Interviewer: The target is a putative MerR-family transcriptional regulator from Thioalkalivibrio, possibly one domain of it.

Target sequence: MAITTDSIEDLPTEEGLFPIRTVCALTGIHPVTLRAWERRYGLIRPKRTPKGHRLYSGEDIELINRVLRLLDQGVSIGQVGQLLESTETPPAESTAAPQTPPPGRDSRGWNDYRMRLREAIGSLDVPAMSATWEDALSLFSLDTVIQQLALPLQRMLQERPVTDVVAGAELAFFNRWLRQTLDTRLRQQQCCADAMHVLAVPMHESPGDLGLLLFALAAAQRGIHAHLLTTGAPVAGLETLARRADASAIVLYSDSPLQHSARLAHWPGAEAGGERLPVFAMGPGFEPLPPALELIGAQSLGTDPDKAARRLHGSLLQV

Starting minibinder: DDEDFDAWLKAVIREFIRLYDALVARKGGYISDDEEEEFYNEMEDEVDALYEEWKAEMRRKRRR

Backbone model:
Amino acid sequence: MAITTDSIEDLPTEEGLFPIRTVCALTGIHPVTLRAWERRYGLIRPKRTPKGHRLYSGEDIELINRVLRLLDQGVSIGQVGQLLESTETPPAESTAAPQTPPPGRDSRGWNDYRMRLREAIGSLDVPAMSATWEDALSLFSLDTVIQQLALPLQRMLQERPVTDVVAGAELAFFNRWLRQTLDTRLRQQQCCADAMHVLAVPMHESPGDLGLLLFALAAAQRGIHAHLLTTGAPVAGLETLARRADASAIVLYSDSPLQHSARLAHWPGAEAGGERLPVFAMGPGFEPLPPALELIGAQSLGTDPDKAARRLHGSLLQV
Amino acid sequence: DDEDFDAWLKAVIREFIRLYDALVARKGGYISDDEEEEFYNEMEDEVDALYEEWKAEMRRKRRR
Repeated sequence: MAITTDSIEDLPTEEGLFPIRTVCALTGIHPVTLRAWERRYGLIRPKRTPKGHRLYSGEDIELINRVLRLLDQGVSIGQVGQLLESTETPPAESTAAPQTPPPGRDSRGWNDYRMRLREAIGSLDVPAMSATWEDALSLFSLDTVIQQLALPLQRMLQERPVTDVVAGAELAFFNRWLRQTLDTRLRQQQCCADAMHVLAVPMHESPGDLGLLLFALAAAQRGIHAHLLTTGAPVAGLETLARRADASAIVLYSDSPLQHSARLAHWPGAEAGGERLPVFAMGPGFEPLPPALELIGAQSLGTDPDKAARRLHGSLLQV
Repeated sequence: DDEDFDAWLKAVIREFIRLYDALVARKGGYISDDEEEEFYNEMEDEVDALYEEWKAEMRRKRRR
């Protein structure tokens, strides 16, 4: 995966030089690999701070990326020095024997977790998937494992070429497993006796979308138990169910734009006495909020699950 | 030889990952950007020492 250069943490120092952490983030090269290449092949000679810390130029980063591209094309590391001394474009695919790619393109070891999980997906090895997941959770927070392992792997599987005949099945298998794994974690976190309760209703949710589930996890940390319904729940019964369960609100979710949804046109009115449960809308599909939801007084929680949970918590405390 | 070097490099990377993960665990699951940068620079000496050991071992093998 390419990392963009527009992150604030990735900006060059005052002298146009980059620390090793930034170089690894921008290029994907492992810091051990980079040092070993410096020692064995002399490809890059970084400058040093007074403490001895390595600093790399923009030209060094471009060179590292060229080396990585040549290796991805099957050029051996021993041949790279000769090619870099040339002004030629990288050679067309050659008859050279296939080369094992260099280890470690992830500076934090997350590439190893991702490849272990990827291999397990390819063999449908659920015990290995679970072992990899639990190994990561033994060292990192759930949020970190989601952001550094689950979501990047999901993107990698989604971006595979359509000619890869198993790609769709592997992605579907992984999406199913991931949702089950996170649902189990949510159930474990929804144990507070004094929690506020809300109904969480996906109006639209693609199989790989985690937005509503991540919201529910964040809400649970704030003492709000979001009870997730399946897509397609009838709107007409939701307020009745919520009132029977003493729920404090209904949260509607959509991961894609919805316009003129017939289901929203049938939202029950406040006919029974004028008191209506608060309705909130969350997710990319409700940015901007549709007119039908504005008419019933729904409030937007935005698209970010954690910020949405904070906003909901604040709104419910005002009551 | 390049295959021997690649095998050595993979082993050193596994050790680095183990040490990095141990550091993060000692810190409660999070390290700052500065702490990560310091770790990367501290491991430079370890990589250099392991590389010199590897070179010496390869020279010993060739003399047989």

How does this design sit?

Designer: It uses two helices. On the first, Phe5, Leu9, Val12, Ile13 and Phe16 cover a target patch between His30 and Tyr41. The second, rich in acids, faces target Arg21, Arg35, Arg39, Arg48 and Arg54. All structures and outcomes here are computed predictions, judged at the interface rather than measured.

Interviewer: What does W54D do?

Designer: It is predicted to bind worse. Trp54, on the second helix, lies against target Arg40, whereas the short aspartate finds no steady partner. The pose shifts and some salt bridges elsewhere disappear, so the cost may extend beyond that contact.

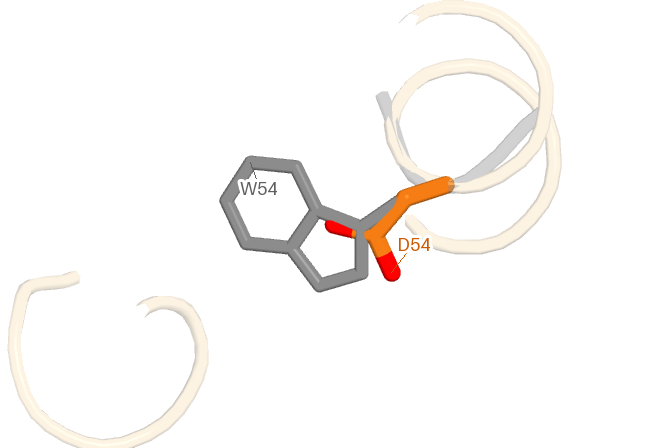
W54D, with no target residue near enough to draw; close-ups show old side chains in gray, new ones in orange and target residues in blue. The close-ups each come from a single predicted structure, whose polar contacts are dashed; the discussion ignores those that don't recur across predictions.

Interviewer: And D33G, on the same helix?

Designer: It ranks about the same, so the baseline, the best design so far, stays. Asp33's salt bridge with target Arg21 gives way to a hydrogen bond from the glycine backbone, which may compensate.

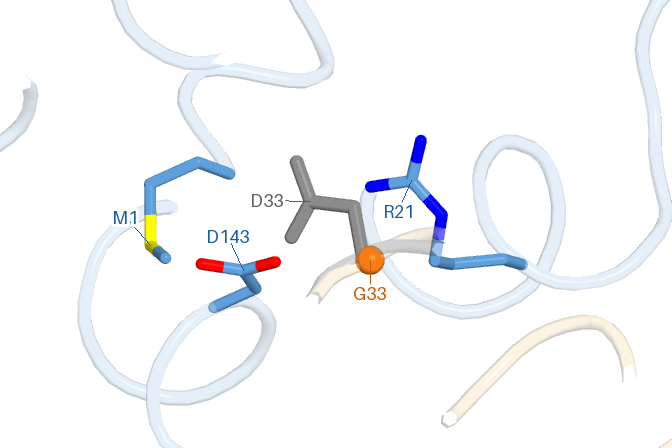
D33G with target Met1, Arg21 and Asp143.

Interviewer: What about F5E?

Designer: The modelled interaction gets weaker. Phe5 rests on target Ala36, Arg40 and Tyr41, while glutamate only grazes Arg40, and the binder sits differently. An opposite charge apparently cannot replace the ring's broad nonpolar surface.

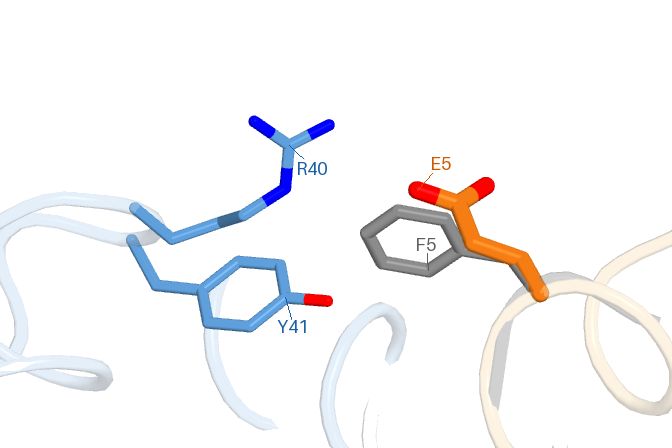
F5E with target Arg40 and Tyr41.

Interviewer: Suppose V12F and D48Q come together?

Designer: That variant ranks far worse, with no reliable placement of the binder. In the baseline, Val12 touches target Val32, and Asp48 pairs with target Arg35 and Arg39. Crowding or lost charge could be responsible, but the two cannot be separated.

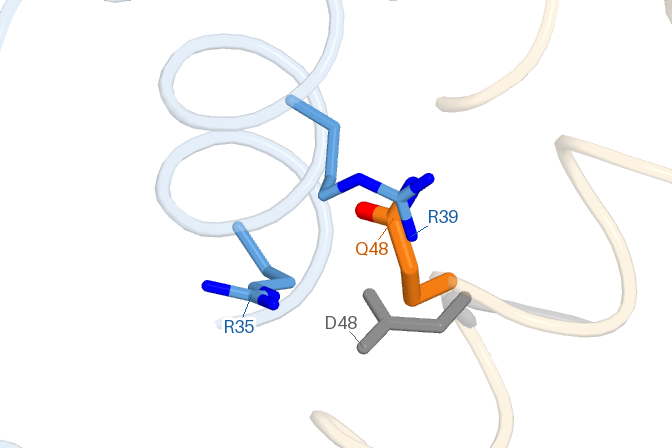
D48Q laid onto the baseline pose, with target Arg35 and Arg39.

Interviewer: How does I13L fare?

Designer: Predicted binding is essentially unchanged. Ile13 touches target His30 and Val32; leucine keeps only His30. Meanwhile binder Leu9 picks up target Ala36, perhaps offsetting the loss. The baseline stays.

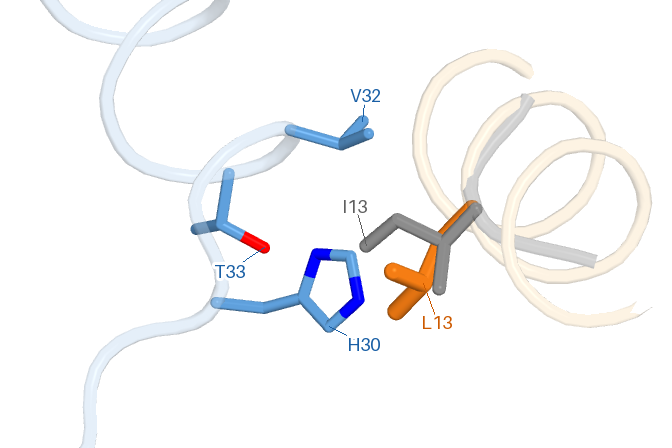
I13L with target His30, Val32 and Thr33.

Interviewer: And the charge reversal E44K?

Designer: It is predicted to destabilize the complex severely, and no trustworthy pose emerges. Glu44 forms salt bridges with target Arg35, Arg48 and Arg54, a cluster that would probably repel lysine.

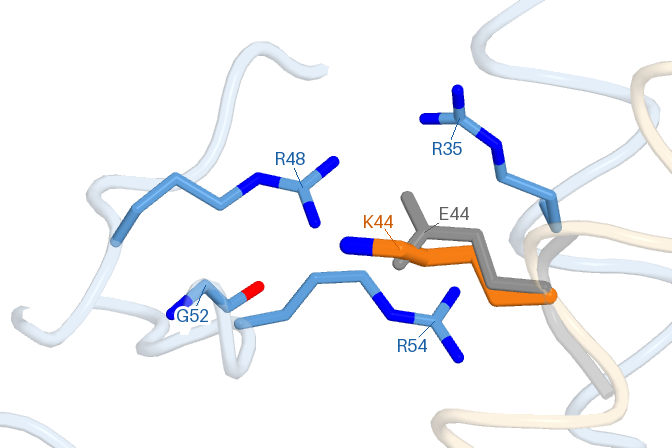
E44K laid onto the baseline pose, with target Arg35, Arg48, Gly52 and Arg54.

Interviewer: What happens with I13V and I17N, both on the first helix?

Designer: The pair is predicted to bind better and becomes the baseline. Valine keeps target His30 and Val32 and adds Ser138. Ile17 merely brushes His30, whereas asparagine hydrogen-bonds to it. In the shifted pose, binder Asp6 and Lys10 form salt bridges with target Arg108 and Asp135, respectively. Neither substitution can take the credit alone.

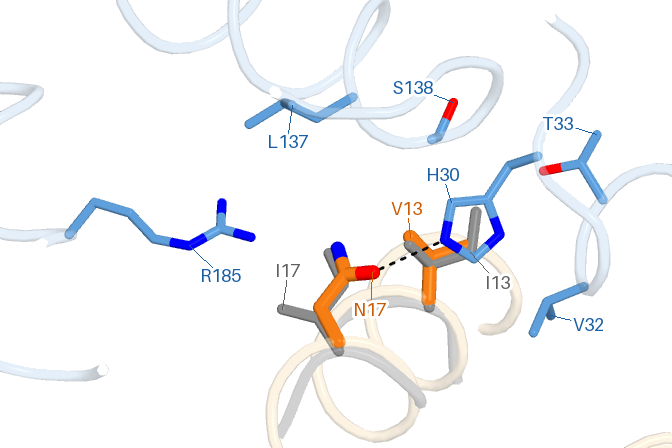
I13V and I17N with target His30, Val32, Thr33, Leu137, Ser138 and Arg185.

Interviewer: What does V24A do to that baseline?

Designer: The ranking hardly moves, and it is not kept. Val24 only skims target Gln221 and alanine has no steady contact, so there seems little to lose.

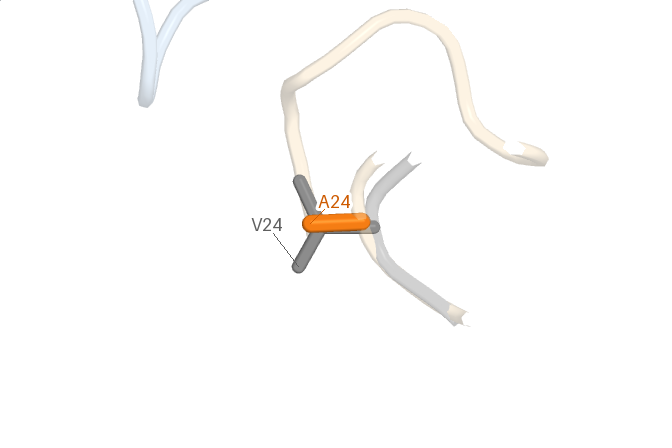
V24A, with no target residue near enough to draw.

Interviewer: How about F5M with D48I?

Designer: The variant ranks much worse, and its pose is too uncertain to read. It gives up both the ring against target Ala36, Arg40 and Tyr41 and the acid facing target Arg35 and Arg39. Either loss could matter.

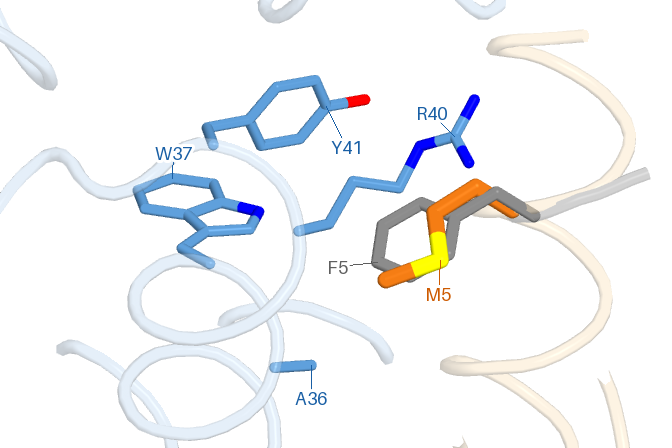
F5M laid onto the baseline pose, with target Ala36, Trp37, Arg40 and Tyr41.

Interviewer: And D33H with W54N?

Designer: The modelled interaction holds about level, leaving the baseline in place. Histidine still lies against target Arg21, without the salt bridge, and avoids Asp33's like-charge encounter with target Glu9. Asparagine loses the tryptophan's contact with target Arg40. So Trp54 looks replaceable in some settings, though the contacts don't explain why this variant escapes the cost of W54D.

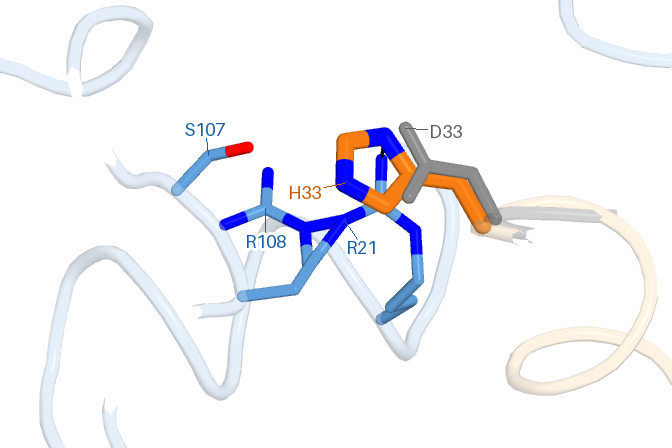
D33H with target Arg21, Ser107 and Arg108.

Interviewer: What comes of V13T plus E36L?

Designer: Together they are predicted to bind worse. Threonine keeps target His30 and Ser138 but loses Val32. Leucine still touches target Arg21 but cannot form Glu36's salt bridge. Reduced nonpolar packing, lost charge or both may be the cause.

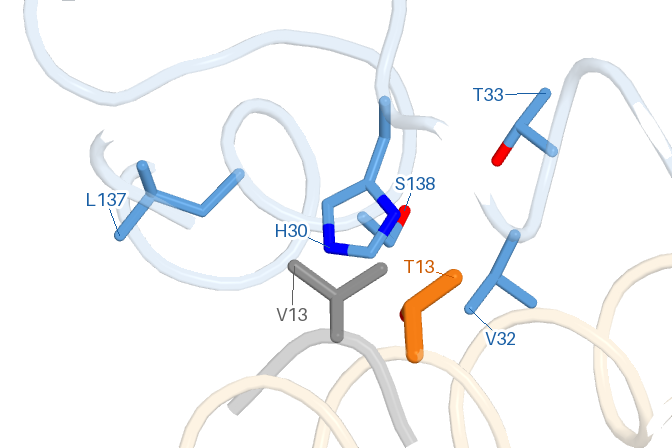
V13T with target His30, Val32, Thr33, Leu137 and Ser138.

Interviewer: And F5Q with E36W?

Designer: The modelled interaction gets much weaker. Glutamine trades Phe5's packing for a hydrogen bond to target Arg40. Tryptophan spreads over target Ile20, Arg21 and Pro31 but forfeits the salt bridge. The binder shifts, losing its links to target Arg108 and Asp135, and its new contacts apparently fail to compensate. The blame cannot be divided.

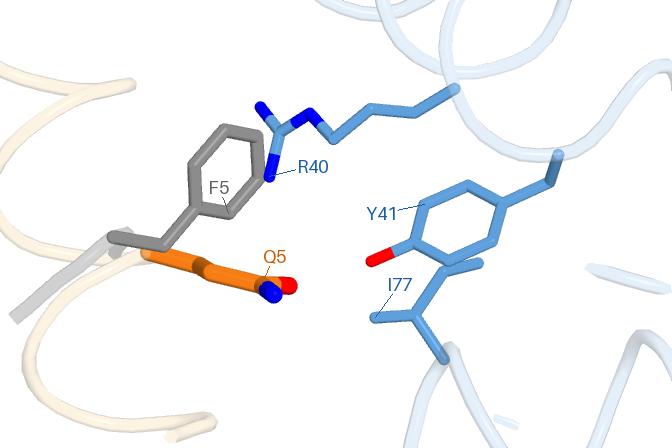
F5Q with target Arg40, Tyr41 and Ile77.

Interviewer: What about D6P?

Designer: It ranks far worse. Asp6 pairs with target Arg108, while proline just grazes target Tyr41. Binder Asp2 and Phe5 also lose target Arg40, and Leu9 loses target Thr33. Proline lacks a backbone amide hydrogen, so it may distort the first helix and dislodge these neighbors.

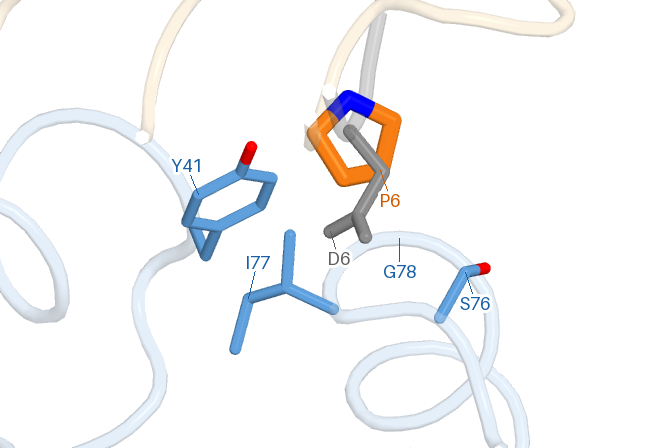
D6P with target Tyr41, Ser76, Ile77 and Gly78.

Interviewer: And E44Q?

Designer: It is predicted to stabilize the complex and is carried forward. In this baseline, Glu44 packs against target Arg35 and Arg54 without its starting salt bridges. Glutamine keeps that packing, adds target Ile20, and hydrogen-bonds to target Arg54, Tyr56 and the backbone of Pro31. Its amide can donate to a backbone carbonyl, which a carboxylate cannot, and it avoids lysine's positive charge; that plausibly explains the fit. As the pose shifts, binder Asp45 pairs with target Arg54, while Asp6 loses its salt bridge.

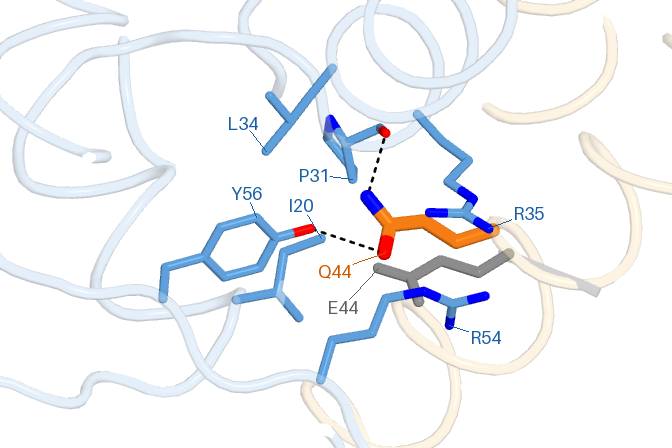
E44Q with target Ile20, Pro31, Leu34, Arg35, Arg54 and Tyr56.

Interviewer: Which design comes out best overall?

Designer: The one carrying I13V, I17N and E44Q. It ranks far better than the start, with a confidently predicted interface.

Final sequence: DDEDFDAWLKAVVREFNRLYDALVARKGGYISDDEEEEFYNEMQDEVDALYEEWKAEMRRKRRR

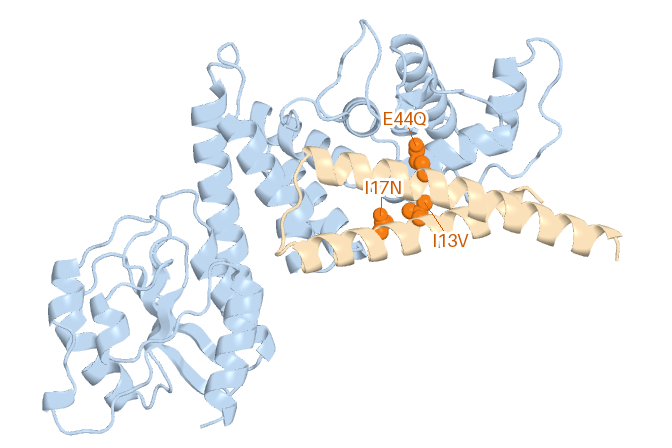
The final complex, with the target pale blue, the binder pale orange and side chains that differ from the start as orange spheres.

Interviewer: So what does this target want from a binder?

Designer: The predictions favor a nonpolar first-helix face over target His30 to Tyr41, with an aromatic ring at binder position 5 and hydrophobic residues at 9, 12, 13 and 16. Val13 and the hydrogen-bonding Asn17 are favored as a pair.

On the second helix, they favor neutral glutamine at 44 and Tyr40 against target Ile20 and Pro31, with acids at 36, 45 and 48 facing target arginines. Support for those acids and the tyrosine is indirect, since none is changed alone. Binder positions 24 and 33 look tolerant. The predictions argue against lysine at 44, proline at 6, and an acid in place of Phe5 or Trp54.